The binding site on RDF protein posed a problem of mixed chemistry. Its helices and loops placed aliphatic side chains and a tryptophan among charged and polar groups, so a binder had to cover nonpolar surface without stranding neighbours that need water or a hydrogen-bonding partner.

Target sequence: MRPLVYIRLTTLDGLELWLEHRELKSICRIAGGETEVGGWLVSESPEEIVKKVNEAWEMTEGGAL

Starting nanobody (VHH) sequence: QVQLQESGGGLVQAGDSLRLSCAASGRTSSINTMGWFRQAPGKEREFVAGIYLIGGITHYADFVKGRFTISRDNVKNTVYLQMNSLKPEDTAVYYCAAEESLGLPGDPEDYDYWGQGTQVTVSS

Modelled complex:
């Protein structure tokens, strides 16, 4: 069982949002260039979100060894 | 609702190559991760390879050792598993799986949708 991974995102209001990796679903671009993920509107692009998730996994698996 | 259909399985000899395909249909815009698992008789289902559809980042089980490659066709909502240097130990039913999240690629409990599987048999 792999540990839970959280990533930090930024709401459109500038607030800090932490989502657990299983909450990172229904990712789509919104007509203003913003991103919707897990029911939240965030300033990160879909590609930035994926990069953050992948980096978090690498830190839990590769960095500790 | 998402449906997954595997294809490309068959009987091959050791050392051969085989390419599996998995076509997704239905509400595919919600899918962010796809992967391949396999299950041999009497064994537990095991992760083979996964891909995050955004950005194309891939993950592989250790036993793959560069022999298999997962890839995608952005236009057709299809992922592929290119299997090279096949061994009799690779004999299994191969399952395509998909999930809406960017979850842990190797954890089958994270996957929401599963295909019915395609048999790969590698004779010595």
């Amino acid at each position: 069982m792999r540990p839970l991974v959280y990533i930090r995102l930024t709401t459109l209001d500038g607030l800090e949002l932490w989502l657990e990796h299983r909450e990172l679903k229904s990712i789509c671009r919104i007509a203003g260039g913003e991103t919707e993920v897990g029911g939240w509107l965030v300033s990160e692009s879909p590609e930035e979100i994926v990069k953050k998730v992948n980096e978090a996994w690498e830190m839990t698996e590769g960095g500790a060894l | 609702q998402v449906q997954l259909q595997e294809s490309g399985g068959g009987l091959v000899q050791a050392g051969d190559s085989l390419r599996l395909s998995c076509a997704a249909s239905g509400r595919t815009s919600s899918i962010n991760t796809m992967g391949w698992f396999r299950q041999a008789p009497g064994k537990e289902r095991e992760f083979v390879a996964g891909i995050y559809l955004i950005g194309g980042i891939t993950h592989y089980a250790d036993f793959v050792k560069g022999r298999f490659t997962i890839s995608r066709d952005n236009v057709k909502n299809t992922v592929y598993l290119q299997m090279n240097s096949l061994k009799p130990e690779d004999t299994a039913v191969y399952y395509c799986a998909a999930e809406e999240s960017l979850g842990l690629p190797g954890d089958p409990e994270d996957y929401d949708y599963w295909g019915q599987g395609t048999q790969v048999t590698v004779s010595s």

All structures and binding effects described here were computed, and none was measured. Residues are numbered sequentially along each chain, not by an antibody convention. Each candidate was made from the best design so far, called the reference, and compared with it. All mutations were in the binder, which initially engaged the target through CDR2 and CDR3.

## Candidate 1

Ile57Arg replaced a CDR2 residue that lay against target Val50 and Asn54. The mutation was predicted to impair binding. No reliable pose emerged, although a long, charged side chain may have been a poor partner for the valine.

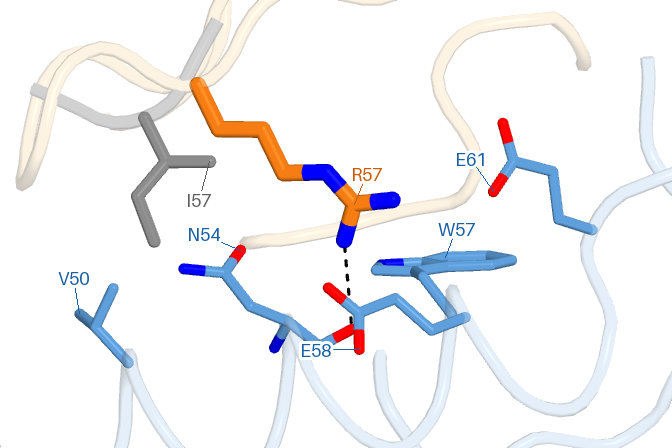
Ile57Arg near target Val50, Asn54 and Glu58, with the old side chain in gray, the new one in orange and target residues in blue. Throughout, dashed lines are the polar contacts of just the one model drawn; the text counts only contacts that most of the models share.

## Candidate 2

Leu104Phe put an aromatic ring in CDR3, where leucine had rested on target Trp57. Predicted affinity was essentially unchanged, and the starting design remained the reference. The complex could not be modelled with confidence, so ring stacking could not be assessed.

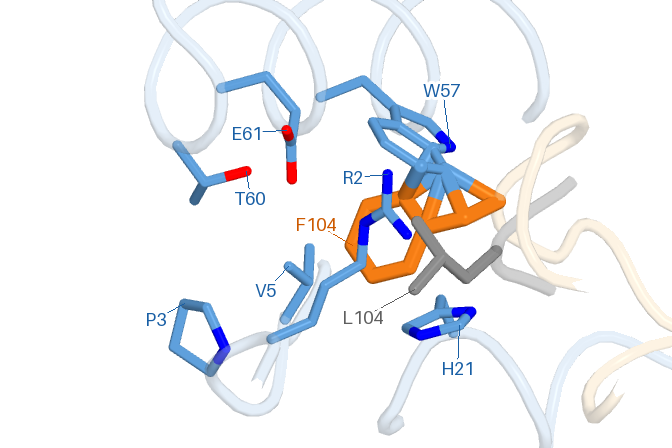
Leu104Phe with target His21, Trp57 and Glu61.

## Candidate 3

Ile54Val in CDR2 was combined with Leu104Arg and Asp107Asn in CDR3. Ile54 had contacted target Ile27, Pro46, Glu47 and Val50, Leu104 had met target Trp57, and Asp107 had no consistent partner. The candidate was expected to bind about as well as the reference and was not retained.

Val54 no longer reached target Ile27, while Arg104 kept the Trp57 contact and formed a salt bridge with target Glu61. Asn107 remained unengaged. Binder Glu109 gained a salt bridge to target Arg2, and binder Asp110 lost its bridge to target Arg22. Gains and losses may have cancelled.

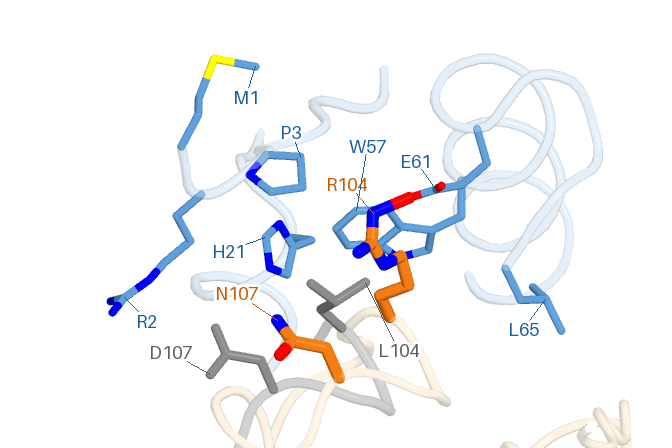
Leu104Arg and Asp107Asn with target Arg2, Trp57 and Glu61.

## Candidate 4

Asn32Arg, Tyr52Trp and Leu104Gly altered all three CDRs. On the target, Asn32 had grazed the loop from Leu24 to Ile27, Tyr52 had contacted Val50 and Val53 and hydrogen-bonded to Trp57, and Leu104 had leaned on Trp57. Predicted affinity fell. Without a dependable pose, crowding at positions 32 or 52 could not be distinguished from lost packing at 104.

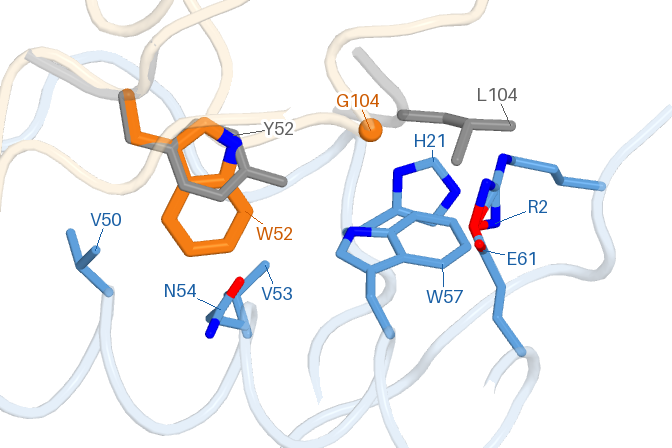
Tyr52Trp and Leu104Gly laid onto the earlier design's pose, near target Val50, Val53 and Trp57.

## Candidate 5

Ile54Met changed the residue seated against target Ile27, Pro46, Glu47 and Val50. This candidate was expected to be a weaker binder. Its placement was uncertain, but flexible methionine may have suited the patch less well than compact, branched isoleucine.

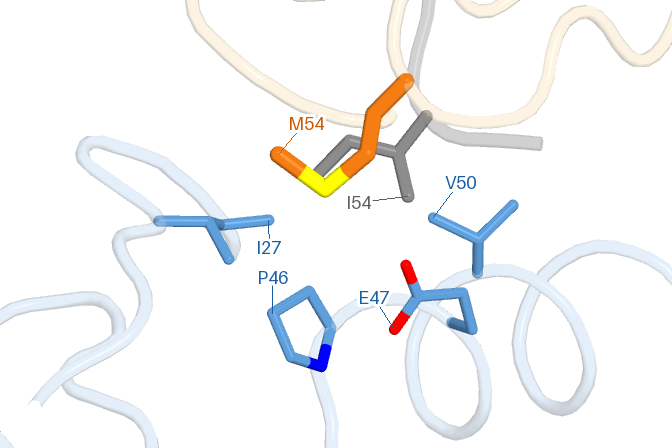
Ile54Met with target Ile27, Pro46, Glu47 and Val50.

## Candidate 6

Gly103Ala added a methyl group in CDR3, where glycine had only brushed target His21 and Trp57. The mutation was predicted to improve binding, and the candidate became the reference.

Ala103 itself made only marginal contact with His21. However, binder Leu104 now reached target Val5 and His21, and binder His59 met target Trp57. The benefit was probably indirect, with alanine restricting the backbone and settling the loop against the target.

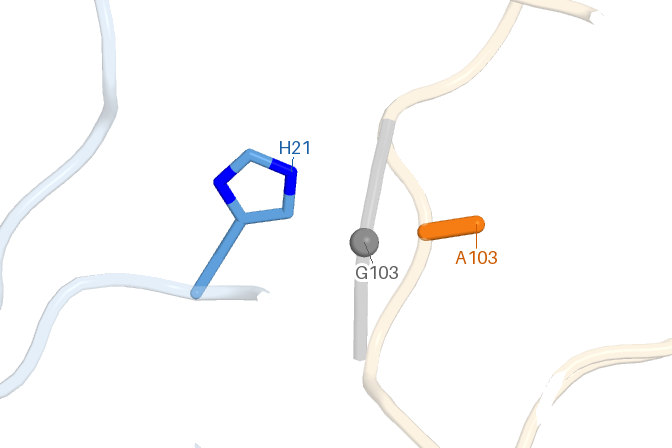
Gly103Ala beside target His21.

## Candidate 7

Thr33Val, Leu104Asn and Asp110Glu were introduced together. Thr33 in CDR1 had no persistent target contact, Leu104 lay against target Val5, His21 and Trp57, and Asp110 in this reference hydrogen-bonded to His21. Predicted affinity rose sharply, and all three mutations were carried forward with Ala103.

Val33 remained unengaged, and Asn104 contacted only Trp57. Glu110 kept the His21 hydrogen bond and formed a salt bridge with target Arg2. The backbone of binder Leu102 gained a hydrogen bond to target Trp57, and binder Tyr52 met target Asn54. Meanwhile, binder Ile57 left target Val50, and binder His59 and Pro105 left Trp57. Glutamate's longer reach and a polar residue at 104 may have let CDR3 seat better, but no mutation could be credited individually.

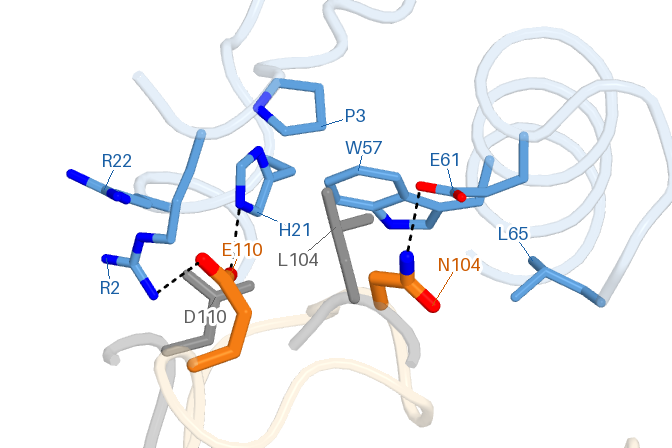
Leu104Asn and Asp110Glu with target Arg2, His21 and Trp57.

## Candidate 8

Ala103Gly, Asn104Leu and Glu110Asp restored the starting CDR3. On the target, Ala103 had skimmed His21 and Trp57, Asn104 had rested on Trp57, and Glu110 had bonded to Arg2 and His21. The combination was predicted to impair binding severely.

Gly103 kept its light contacts and Leu104 met target Trp57 and Glu61, but Asp110 scarcely reached Arg2. Binder Glu109 also lost its packing and backbone hydrogen bond to that arginine. New contacts, including a salt bridge from binder Asp107 to Arg2, apparently did not compensate. Val33 was still present, suggesting that it could not sustain the earlier gain alone.

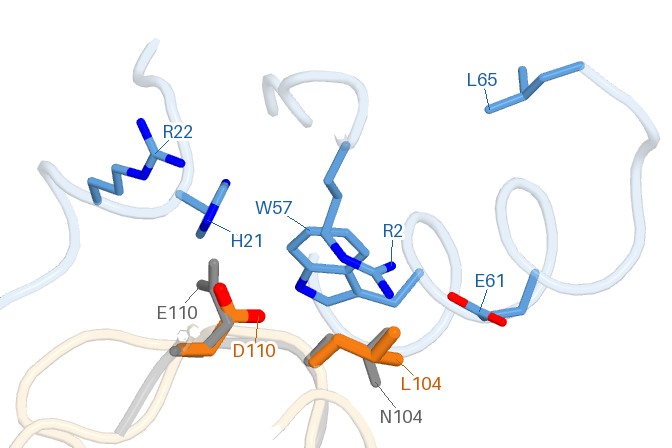
Asn104Leu and Glu110Asp with target Arg2, Trp57 and Glu61.

## Candidate 9

Asn104Arg, Asp107Glu and Glu109Tyr redistributed charge in CDR3. Asn104 had contacted target Trp57, Asp107 had grazed target Arg2, and Glu109 had held Arg2 through packing and a backbone hydrogen bond. Predicted affinity stayed about level, and the reference was kept.

Arg104 lay along Trp57 and paired with target Glu61, Glu107 had no stable partner, and Tyr109 packed against Arg2 without the hydrogen bond. Binder Glu110 lost its salt bridge to Arg2, which may have offset the new ion pair.

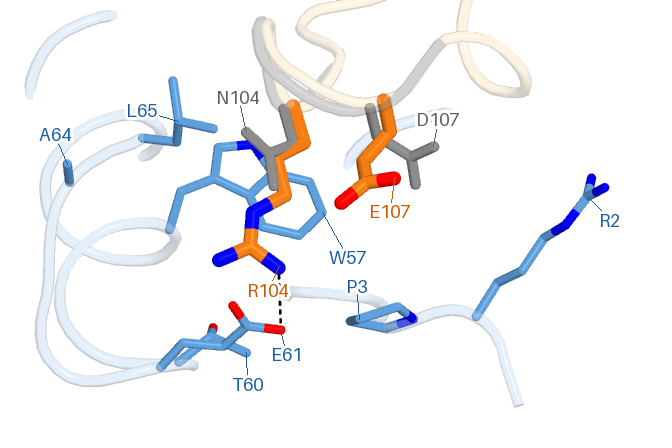
Asn104Arg and Asp107Glu with target Arg2, Trp57 and Glu61.

## Candidate 10

This candidate carried Asn104Leu, Pro108Glu and Glu110Asp. Asn104 had touched target Trp57 and Glu110 had engaged target Arg2 and His21, whereas Pro108 had no lasting contact. A much weaker binder was predicted.

Leu104 stayed on Trp57, Glu108 found no partner, and Asp110 paired with target Arg22 instead. The hydrogen bond from the binder's Leu102 backbone to Trp57 disappeared. A shift in CDR3 was a plausible cause, perhaps compounded by losing proline's rigidity.

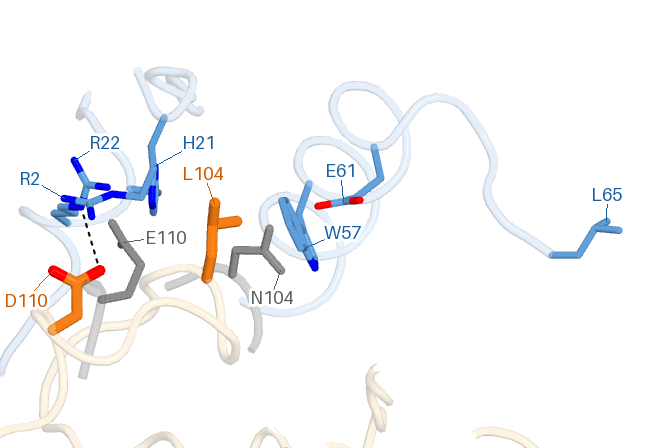
Asn104Leu and Glu110Asp with target Arg2, Arg22 and Trp57.

## Candidate 11

Ile54Glu was joined by Ser101Thr and Glu110Thr. On the target, Ile54 had covered the patch around Pro46 and Val50, Ser101 had contacted Arg22, and Glu110 had bonded to Arg2 and His21. Predicted affinity decreased greatly. No trustworthy pose was obtained, but placing a carboxylate near target Glu47 and removing one near Arg2 could both have been unfavourable.

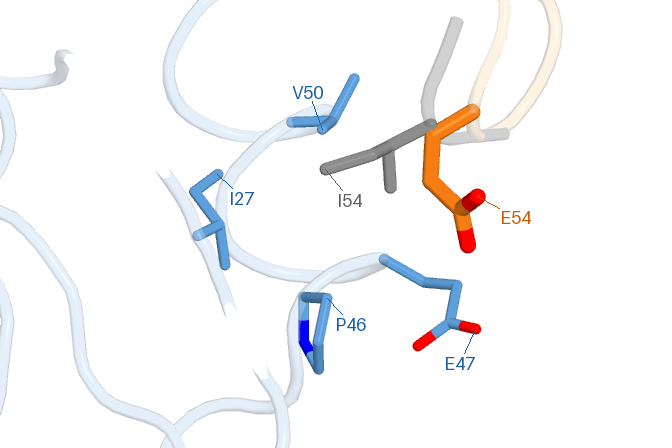
Ile54Glu with target Ile27, Pro46, Glu47 and Val50.

## Candidate 12

Ile54Val, Ser101Arg and Asn104Asp changed residues that had touched the target's Pro46 patch, Arg22 and Trp57, respectively. The candidate was expected to be a far weaker binder. Its binding geometry was unresolved, so repulsion of Arg101 by target Arg22, or of Asp104 by target Glu61, remained conjecture.

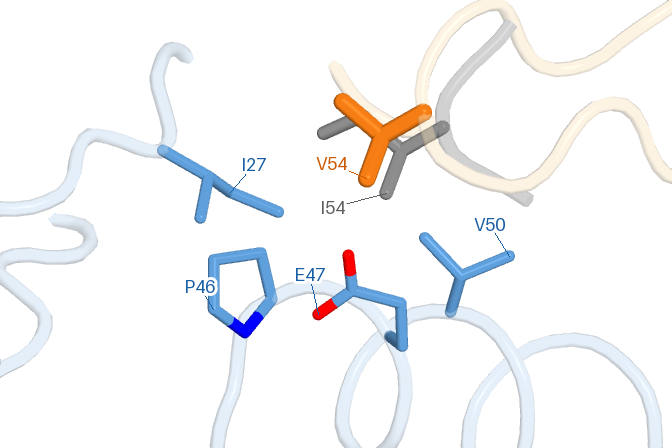
Ile54Val with target Ile27, Pro46, Glu47 and Val50.

## Candidate 13

Ile57Val accompanied Asn104Ile and Glu110Asp. Ile57 had rested on target Asn54 and Asn104 on target Trp57, while Glu110 had engaged target Arg2 and His21. Predicted affinity fell steeply.

Val57 hardly reached Asn54, and Ile104 spread over target Val5, His21 and Trp57. Asp110 kept the His21 bond and formed salt bridges with target Arg2 and Arg22, so missing ion pairs did not explain the result. The binder's Leu102 backbone again lost its hydrogen bond to Trp57, which may have mattered more than the added contacts.

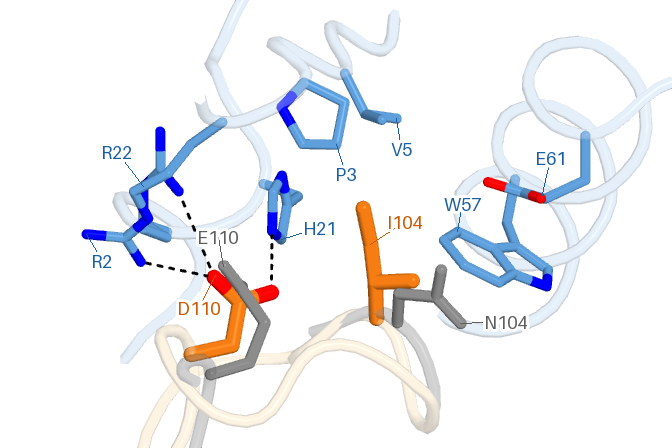
Glu110Asp and Asn104Ile with target Arg2, His21, Arg22 and Trp57.

## Candidate 14

Ala103Leu enlarged a side chain that had lightly touched target His21 and Trp57. This single mutation was predicted to impair binding greatly. Leu103 made the same faint contacts, and binder Glu109 no longer packed against target Arg2. These changes hardly explained so large an effect, although the extra bulk may have strained the loop.

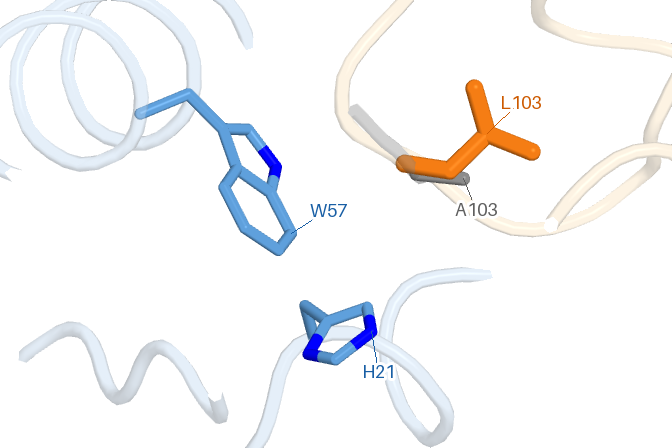
Ala103Leu with target His21 and Trp57.

## Candidate 15

Ile54Val, Leu102Ile and Ala103Gly were tested together. Leu102 had nestled against target Leu24, Ile27, Val50 and Val53, with its backbone hydrogen-bonded to Trp57 and to the Leu24 backbone. Ile54 had covered the adjoining patch, including Ile27, and Ala103 had brushed target His21 and Trp57. A large decrease in predicted affinity followed.

Ile102 lost the Val50 contact and the Leu24 hydrogen bond, Val54 lost Ile27, and Gly103 remained peripheral. Poorer filling of the nonpolar surface and a looser backbone probably contributed, in unknown proportions.

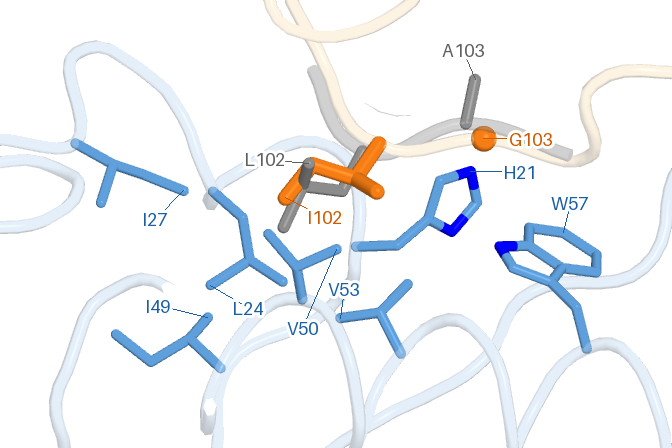
Leu102Ile and Ala103Gly with target Leu24, Ile27, Val50, Val53 and Trp57.

## Candidate 16

Tyr52Ser removed the CDR2 ring that lay against target Val50 and Asn54. The result was expected to be a much weaker binder. No pose could be assigned with confidence, but serine was presumably too small to cover this face of the helix.

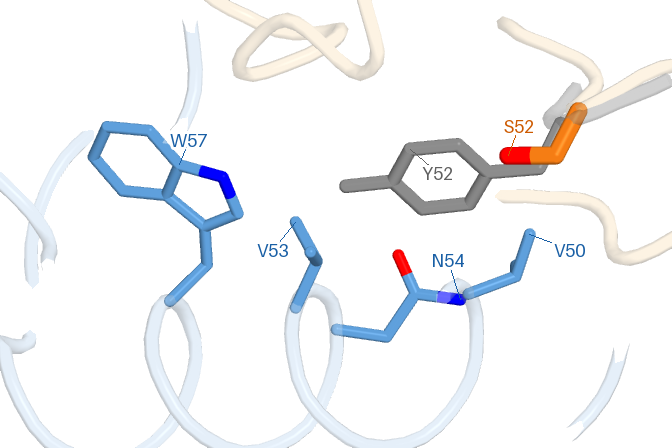
Tyr52Ser with target Val50, Val53, Asn54 and Trp57.

## Final design and interface preferences

Candidate 7 was the best design overall, carrying Thr33Val, Gly103Ala, Leu104Asn and Asp110Glu. It was predicted to bind far better than the starting nanobody, and its interface was modelled with moderate confidence.

Final sequence: QVQLQESGGGLVQAGDSLRLSCAASGRTSSINVMGWFRQAPGKEREFVAGIYLIGGITHYADFVKGRFTISRDNVKNTVYLQMNSLKPEDTAVYYCAAEESLANPGDPEEYDYWGQGTQVTVSS

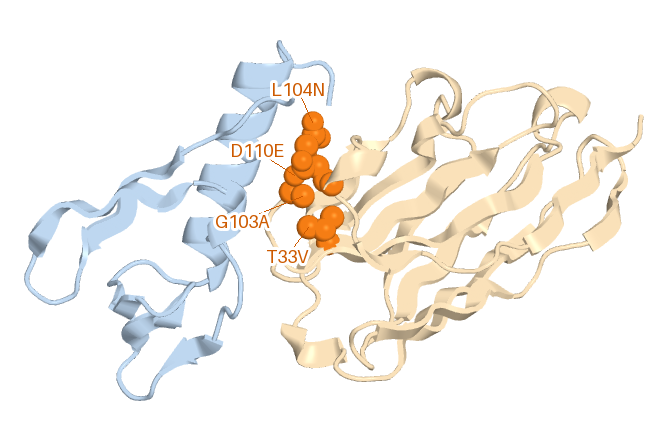
The final complex, with the target in pale blue, the binder in pale orange and side chains that differ from the start as orange spheres.

The predictions favoured a nonpolar core over target Leu24, Ile27, Pro46, Val50 and Val53, supplied by an aromatic tyrosine at binder position 52, a branched isoleucine at 54 and a leucine at 102 anchored by backbone hydrogen bonds. Around it, binder Ile57 and His59 met target Asn54, and binder Ser101 met target Arg22. Alanine was preferred to both glycine and leucine at 103. Asparagine at 104, against target Trp57, was favoured together with glutamate at 110, near target Arg2 and His21, although their contributions were never separated. Arginine at 104 and tyrosine at 109 were tolerated in combination.

The predictions argued against serine at 52, methionine at 54, arginine at 57, and an aliphatic residue at 104 paired with aspartate at 110. More tentatively, because the evidence came from combined mutations, they also disfavoured reshaping Leu102 and placing new charges beside like charges on the target.